Q: What is the target, and where does the binder sit?

A: It is a bacterial DNA-binding protein of the YbaB/EbfC family. The binder, an antibody Fv, is modelled against its strands and neighbouring helices.

Q: Here are the starting sequences, each numbered sequentially rather than by an antibody scheme.

Target: MELRKEAKNIQAKLKKIHIEASDDNNNVKITMDAEQKVLKVEILQEVAKEQMESALVDAMNKAIKKSQEIAAENMKGILGDLSAGM

Binder, heavy chain (HC, or VH) and light chain (LC, or VL): VH: QVQLQESGPGLVKPSETLSLTCTVSGGSISSSDYEWGWIRQPPGKGLEWIGSIYYFGETKYNPSLKSRVTISVDTSKNQFSLKMNSMTAADTAVYYCAREPLIRVKDYLIDDNPLFDYWGQGTLVTVSS VL: QSALTQPPSVSGAPGQRVAISCTGSSANIGAGNEVHWYQQLPRTAPKLLIYGNKPSSSGVPDRFSGSQSGTSASLVITGLQPEDEADYFCQSVDSSLDASVFGTGTKVTVL

The two are predicted to dock like this:
């Protein structure tokens, strides 16, 4: 019961966090929430198709990694609380 | 310093649609650091949040108004707009546009405790036959 | 829809302390959400005064302070001045509605 309420609170918090990520050459910018919903893809520079495809993969993987990092930090709070309570 | 200015008709007939525009100057509406909101105040009464918009079009609406409200943004004009359908006398109010900062931590932008740091002067909209 | 409840008015003489309550619920203030305060001088737009428990700018006099506990918040004005006569609104987020909610407003009168 308490874990379900805390998980729902963390989920609500994750929706309130926007994550920005760009490829190394700043050709594309991805905005995603911390639940990994893509909110916007912005093309910053016009480049060749293959270069853009690579840029999208790079930016999307960075955004996903950042979302996993912030989700893990919030889960540490839950795991820490359970340990202290036990 | 950012300044916000509401514009639109001051009189709307019952059942018609209100259309307001907020012009932003002294700053860019395209910044990822801010959302842009509409808030209203019936004469002599409190404030009611209507909704907010992010520069690329993501919106949030007050659930009590959502069915008849549309907020849009025009980044080329540095403006955002409010449309509210099916106006009644209860919708008579001063309408404000306002800026809502996000909290930036590196590549994270946090919007968990929204606030409104700059407001327009407000425009009175009267709904009358 | 829920609004945060404030007393309609409070009053005090110059130099006195007044406190403005802002009462919410477990869905907003009681969920741990911050409370912000706005000052609205006659016939003007609201102005952000306090965000969380901090002044919005260095121009906000030290006599204004905010606090919150449980499902309620308070704005305290110490050393009340004639220029503090205004309407004051609290604001938070309601987590169940996913919406910004404002208080009903309090008129501060300086006697």
């Amino acid at each position: 019961m308490e874990l379900r309420k805390e998980a729902k609170n963390i989920q609500a918090k994750l929706k309130k966090i926007h994550i920005e990520a760009s490829d190394d050459n700043n050709n594309v910018k991805i905005t995603m929430d911390a639940e990994q919903k893509v909110l916007k893809v912005e093309i910053l520079q016009e480049v060749a198709k293959e270069q853009m495809e690579s840029a999208l993969v790079d930016a999307m993987n960075k955004a996903i990694k950042k979302s996993q990092e912030i989700a893990a930090e919030n889960m540490k709070g839950i795991l820490g609380d359970l340990s202290a309570g036990m | 310093q950012v300044q916000l200015q509401e514009s639109g008709p001051g009189l709307v007939k019952p059942s018609e649609t209100l259309s307001l525009t907020c012009t932003v100057s002294g700053g860019s509406i395209s910044s990822s650091d801010y959302e842009w909101g509409w808030i209203r105040q019936p004469p002599g009464k409190g404030l009611e949040w209507i909704g907010s918009i992010y520069y690329f079009g993501e919106t949030k609406y007050n659930p009590s108004l959502k069915s008849r409200v549309t907020i849009s943004v025009d980044t080329s004009k540095n403006q955002f707009s409010l449309k509210m359908n099916s106006m009644t006398a209860a919708d008579t109010a001063v309408y404000y546009c306002a800026r809502e900062p996000l909290i930036r931590v590196k590549d994270y932008l946090i919007d968990d405790n929204p606030l409104f740091d700059y407001w327009g002067q407000g425009t009175l909209v009267t709904v009358s036959s | 829809q829920s609004a945060l409840t404030q007393p309609p008015s409070v009053s005090g003489a110059p130099g006195q302390r007044v406190a403005i309550s802002c009462t919410g619920s477990s869905a907003n203030i009681g969920a741990g959400n911050e409370v912000h305060w706005y000052q609205q001088l006659p016939r003007t737009a609201p102005k952000l005064l306090i965000y969380g428990n901090k002044p919005s700018s260095s121009g906000v006099p030290d006599r204004f302070s905010g606090s919150q506990s449980g499902t309620s918040a308070s704005l305290v004005i110490t050393g009340l001045q004639p220029e503090d006569e205004a309407d004051y609104f609290c604001q938070s987020v309601d987590s169940s509605l996913d919406a910004s909610v404002f208080g009903t407003g309090t008129k501060v009168t300086v006697l």

How do they meet?

A: Every structure and outcome here is computed, not measured. The third HC loop pairs backbone to backbone with target Lys16, His18 and Glu20, while the second covers target Thr31, Leu39 and Lys40. LC Asp98 forms a salt bridge with target Lys16.

Q: What does HC F56G+L109G do?

A: The calculation strongly disfavors it. HC Phe56 rests on target Thr31, Leu39 and Lys40, and HC Leu109 on target Glu20 while pairing with His18. Glycines remove that packing and add flexibility, and no reliable pose emerges. Either edit could be responsible.

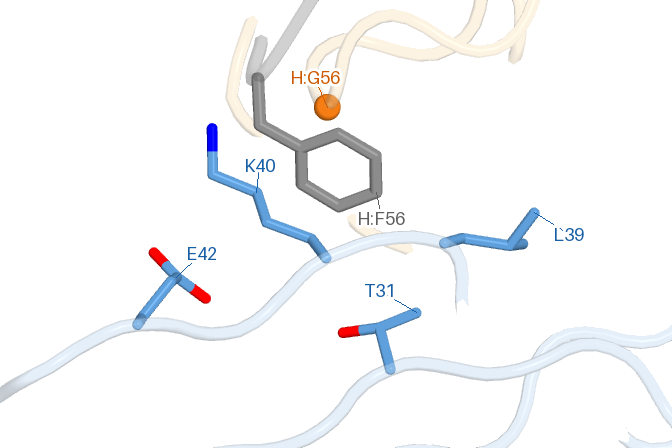
HC F56G near target Thr31, Leu39 and Lys40, with the old side chain gray, the new one orange and target residues blue. These views use one predicted model apiece and draw its polar contacts as dashes; only those that persist from model to model count as bonds in the text.

Q: And HC S32Y, in the first loop?

A: Predicted affinity falls sharply. HC Ser32 hydrogen-bonds to target Glu20. The much larger tyrosine may not fit, though the pose is too uncertain to tell.

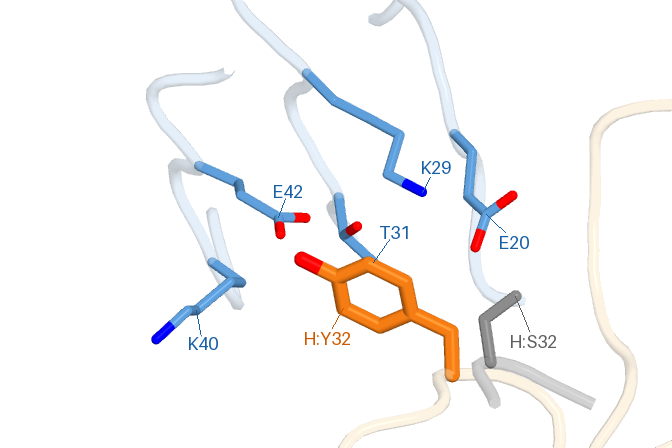
HC S32Y near target Glu20, Lys29 and Thr31.

Q: How does HC F56P+Y108F+D112E fare?

A: It ranks worse, and the pose shifts. HC Pro56 retains only target Lys40. HC Phe108 still meets target Ile17, Ile19 and Ile70, but lacks the hydroxyl that bonded to Lys66's backbone. HC Glu112 merely grazes target Lys16, where aspartate packed. No single edit can be blamed.

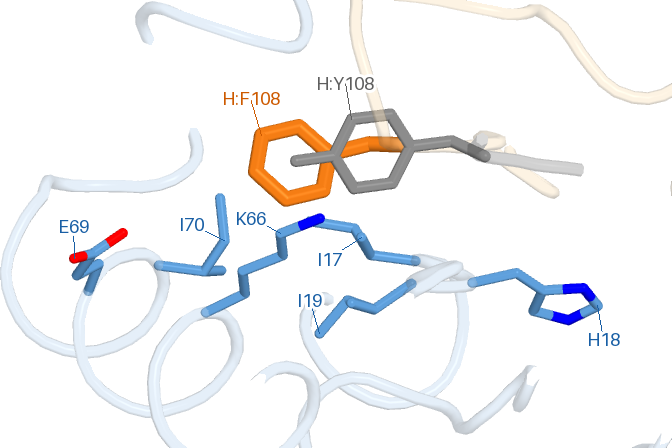
HC Y108F near target Ile17, Ile19, Lys66 and Ile70.

Q: What about HC I110S?

A: The predicted effect is strongly negative, with no dependable pose. HC Ile110 only brushes target Lys16 and Ile17, so contacts explain little. A small side chain may support the loop poorly.

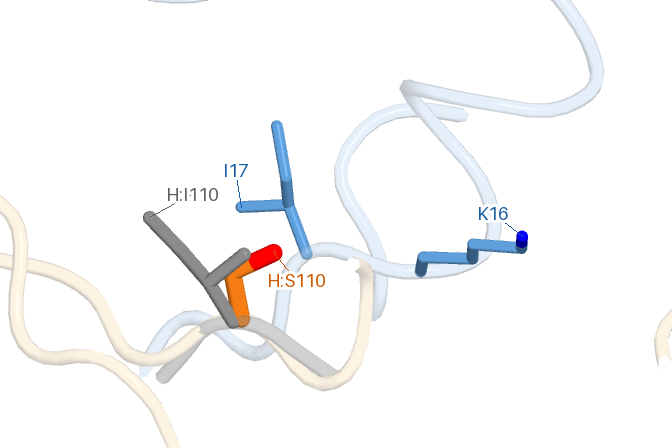
HC I110S near target Lys16 and Ile17.

Q: What happens with HC R104K?

A: It is predicted to impair binding. HC Arg104 forms a salt bridge with target Glu20. Lysine keeps the charge but is shorter and lacks arginine's forked hydrogen-bonding group, which may matter, although its placement is uncertain.

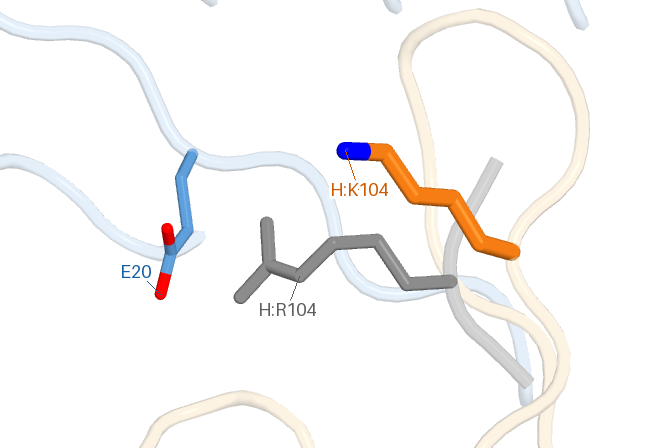
HC R104K near target Glu20.

Q: And HC D111E?

A: The calculation disfavors it. HC Asp111 bonds backbone to backbone with target Lys16, whereas glutamate makes no lasting contact. Neighbouring HC Tyr108, Leu109 and Asp112 also lose contacts, suggesting that the longer side chain disturbs the loop.

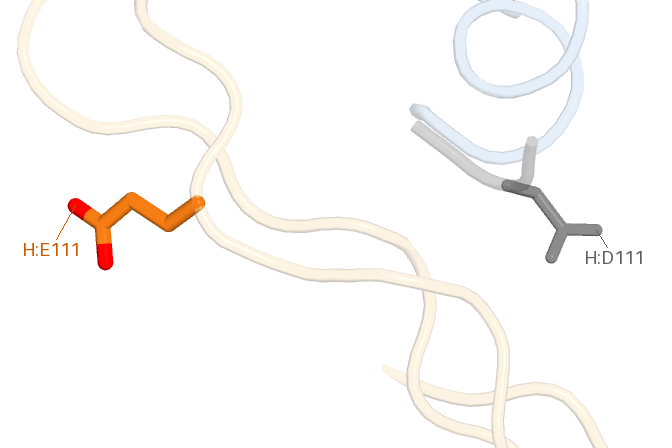
HC D111E, with the old binder laid onto the new pose and no target residue close enough to draw.

Q: What does HC S32L+F56G+L109D give?

A: It ranks far worse and cannot be placed reliably. The edits remove the hydroxyl bonded to target Glu20 and the ring on target Leu39, and put an acid where HC Leu109 met Glu20. Each could plausibly hurt.

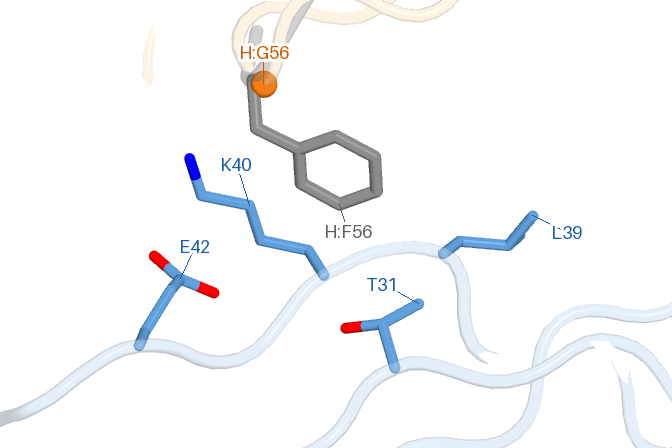
HC F56G near target Thr31, Leu39 and Lys40, with the variant laid onto the earlier design's pose.

Q: How about HC Y108I?

A: Predicted affinity rises, making this the best design so far. HC Ile108 packs against target Lys66 and Ile70, giving up tyrosine's hydrogen bond and its contacts with target Ile17 and Ile19. HC Asp107 also stops packing on Lys66. A compact hydrophobic group may suit this helix face, but the contacts alone don't explain the gain.

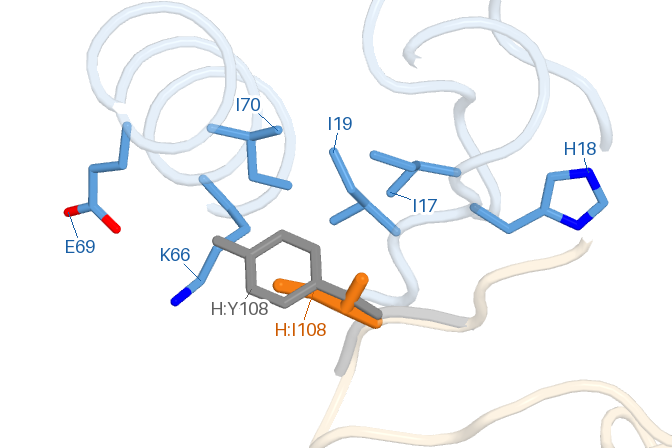
HC Y108I near target Ile17, Ile19, Lys66 and Ile70.

Q: With HC Ile108 carried forward, what does HC D107N do?

A: The predicted effect is negative. HC Asn107 keeps aspartate's backbone pairing with target Glu20 and adds a hydrogen bond to that backbone. Losing a negative charge near target Lys66 may outweigh this here.

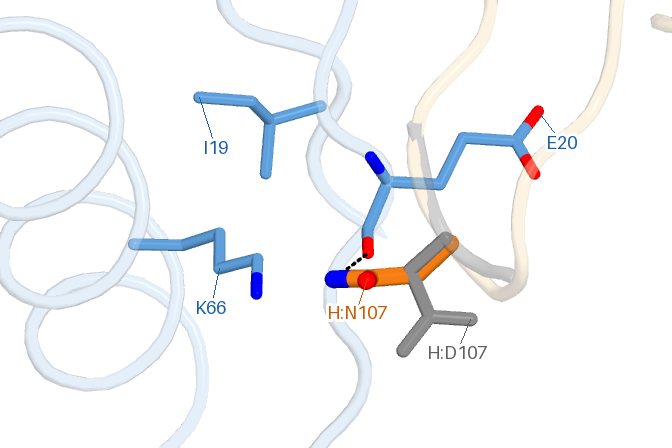
HC D107N near target Ile19, Glu20 and Lys66.

Q: And HC F56W+L109D?

A: The calculation strongly disfavors the pair, finding no trustworthy pose. Tryptophan may crowd the patch around target Leu39 that HC Phe56 covers, and HC Asp109 may repel target Glu20, where leucine packed. The two effects cannot be separated.

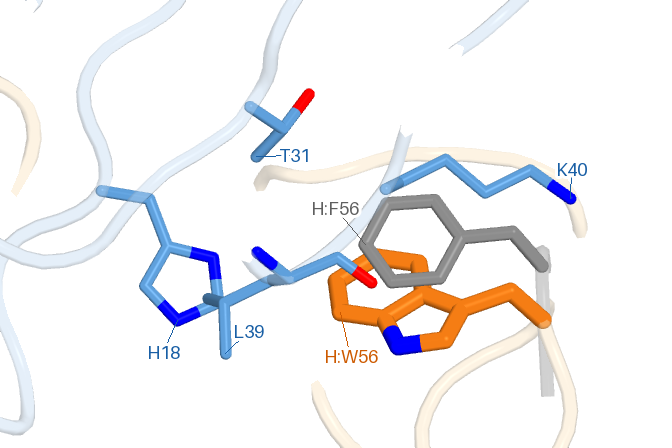
HC F56W near target His18, Thr31, Leu39 and Lys40.

Q: What about HC I110R?

A: Predicted affinity falls steeply, and the pose is unresolved. Arginine replaces an isoleucine that scarcely reaches target Lys16 and Ile17, so the contacts offer no clear reason.

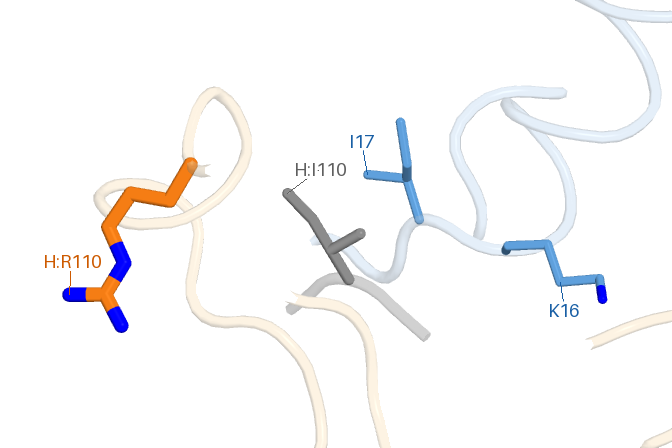
HC I110R near target Lys16 and Ile17, with the variant laid onto the earlier design's pose.

Q: How does HC D107G fare?

A: It ranks far worse. The backbone bond to target Glu20 survives, and HC Glu58 even gains a hydrogen bond to target His18. Glycine's flexibility may make the paired conformation costlier to hold.

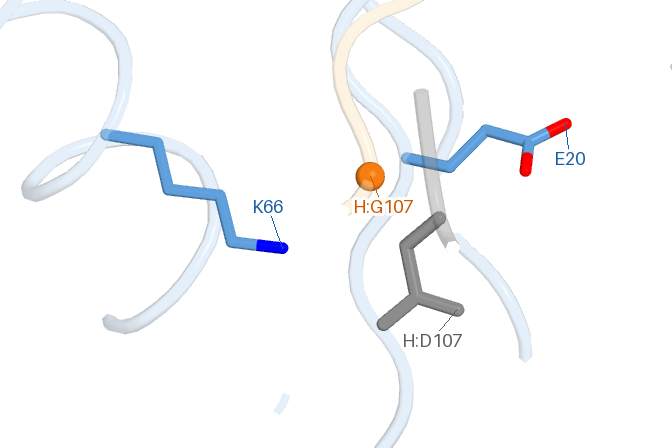
HC D107G near target Glu20 and Lys66.

Q: And HC E58Y+D107N?

A: This variant is predicted to impair binding greatly. HC Tyr58 keeps glutamate's contact with target Leu39 and reaches target His18, which HC Tyr54 loses. HC Asn107 adds bonding and packing at target Glu20. Since D107N alone costs less, the new ring probably adds to the penalty.

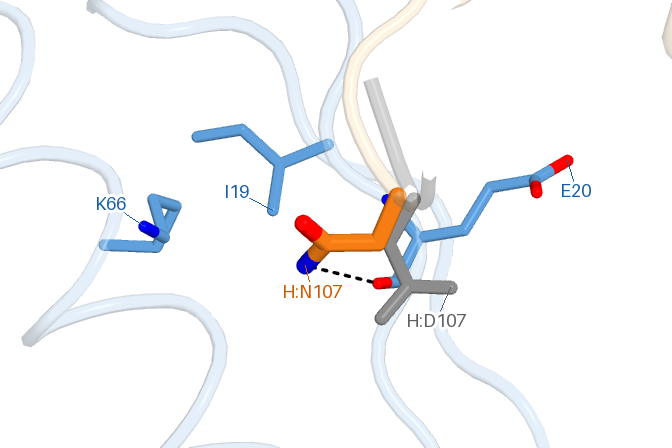
HC D107N near target Ile19, Glu20 and Lys66.

Q: What does HC E35N+Y54L+D107N do?

A: The calculation favors it, and it becomes the best design so far. HC position 35 has no lasting target contact before or after. HC Leu54 leaves target His18, and HC Tyr55 moves from target Glu42 to pack and hydrogen-bond there. HC Asn107 adds contacts with target Glu20, HC Ser32 releases that residue, and HC Ser30's backbone bonds to target Lys40. D107N alone is disfavored, so the gain seems to need one or both companion edits.

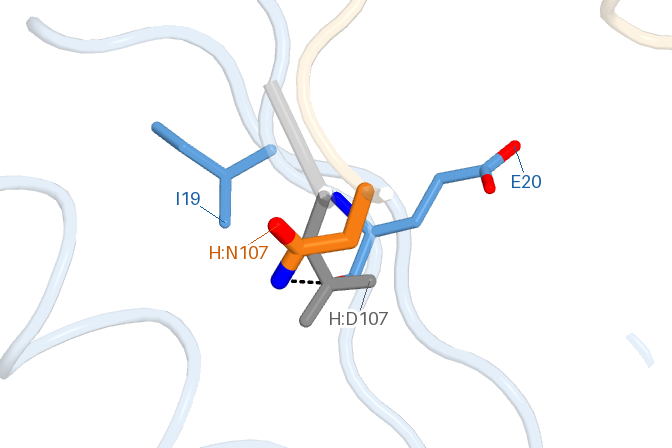
HC D107N near target Ile19 and Glu20.

Q: Building on that, what about HC I110R+P114N?

A: The predicted effect is positive, so this is now the best design so far. HC Arg110 only skims target Lys16, as isoleucine did, and HC position 114 stays without steady contact. HC Asn107 loses its extra bond to target Glu20, so contacts don't explain the gain. Replacing proline, or the previous edits, may let the loop accommodate arginine.

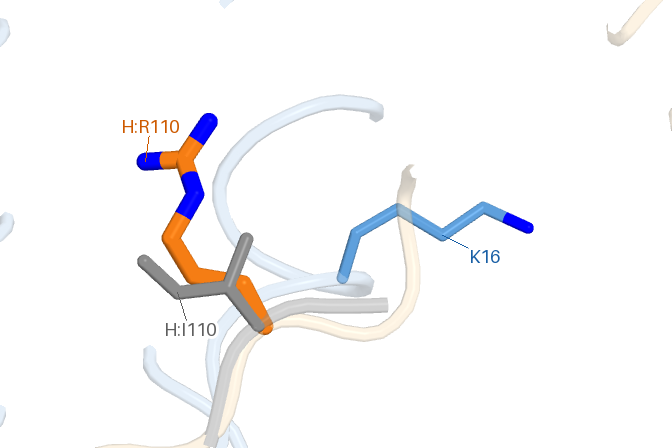
HC I110R near target Lys16.

Q: And HC R104K+R110L from there?

A: Predicted affinity falls a long way. HC Lys104 keeps the salt bridge with target Glu20, and HC Leu110 trades a faint touch on target Lys16 for packing on Ile17. The contacts don't account for the drop, though R104K is also disfavored alone.

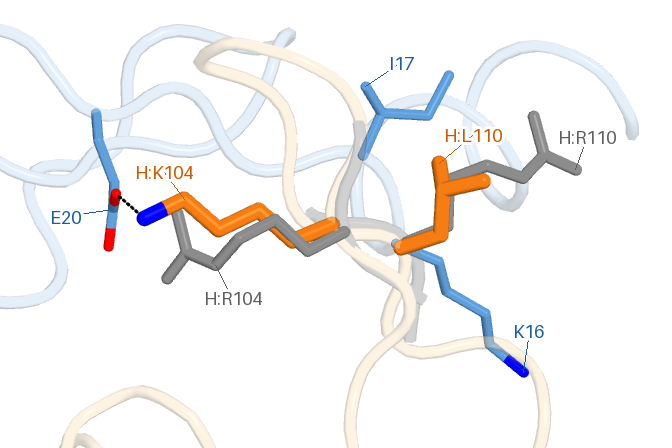
HC R104K+R110L near target Lys16, Ile17 and Glu20.

Q: What does HC Y55F do?

A: It ranks worse. HC Phe55 still packs on target His18, Thr31 and Lys40, but cannot hydrogen-bond to His18, and HC Leu109 loses its packing there. New contacts from HC Leu102 and Asp111 don't compensate, suggesting that the hydroxyl matters.

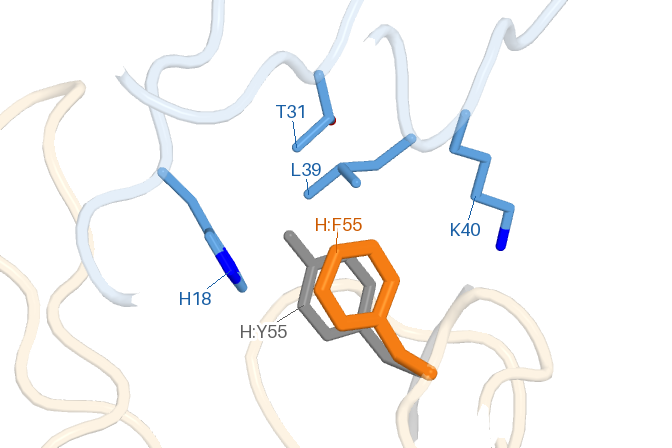
HC Y55F near target His18, Thr31, Leu39 and Lys40.

Q: Which design is best overall?

A: The one carrying HC E35N+Y54L+D107N+Y108I+I110R+P114N. It ranks far better than the start, with a confidently predicted interface.

Its sequence: VH: QVQLQESGPGLVKPSETLSLTCTVSGGSISSSDYNWGWIRQPPGKGLEWIGSILYFGETKYNPSLKSRVTISVDTSKNQFSLKMNSMTAADTAVYYCAREPLIRVKNILRDDNNLFDYWGQGTLVTVSS VL: QSALTQPPSVSGAPGQRVAISCTGSSANIGAGNEVHWYQQLPRTAPKLLIYGNKPSSSGVPDRFSGSQSGTSASLVITGLQPEDEADYFCQSVDSSLDASVFGTGTKVTVL

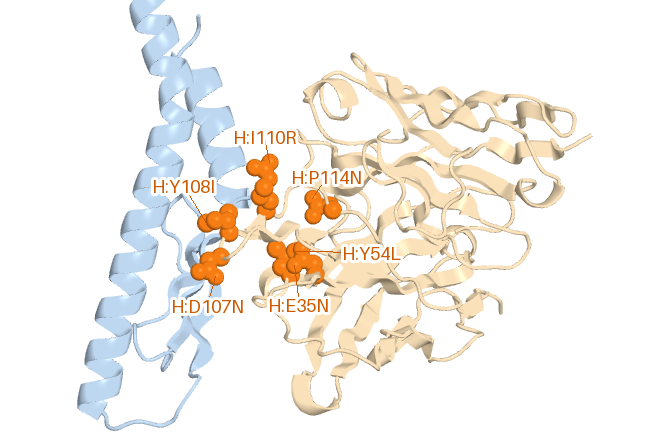
The final complex, target pale blue and binder pale orange, with side chains that differ from the start as orange spheres.

Q: What does this target want from a binder?

A: The predictions favor a loop whose backbone pairs with target Lys16, His18 and Glu20, through HC Asp111, Leu109 and Asn107. Around it, they favor arginine at HC 104 for target Glu20, a compact hydrophobic side chain at HC 108 against target Ile19 and Lys66, and tyrosine at HC 55 bonding to target His18. HC Phe56 covers target His18 and Leu39, while HC Glu58 and LC Asp98 pair with target Lys37 and Lys16. The two acids' contributions are never isolated.

The predictions disfavor glycine at HC 107, serine at HC 110, glutamate at HC 111, lysine at HC 104 and bulk at HC 32. Every variant replacing HC Phe56 or Leu109 also ranks worse, though always alongside other edits. HC Asn107 and Arg110 are favored only in combinations, so neither should be transferred alone.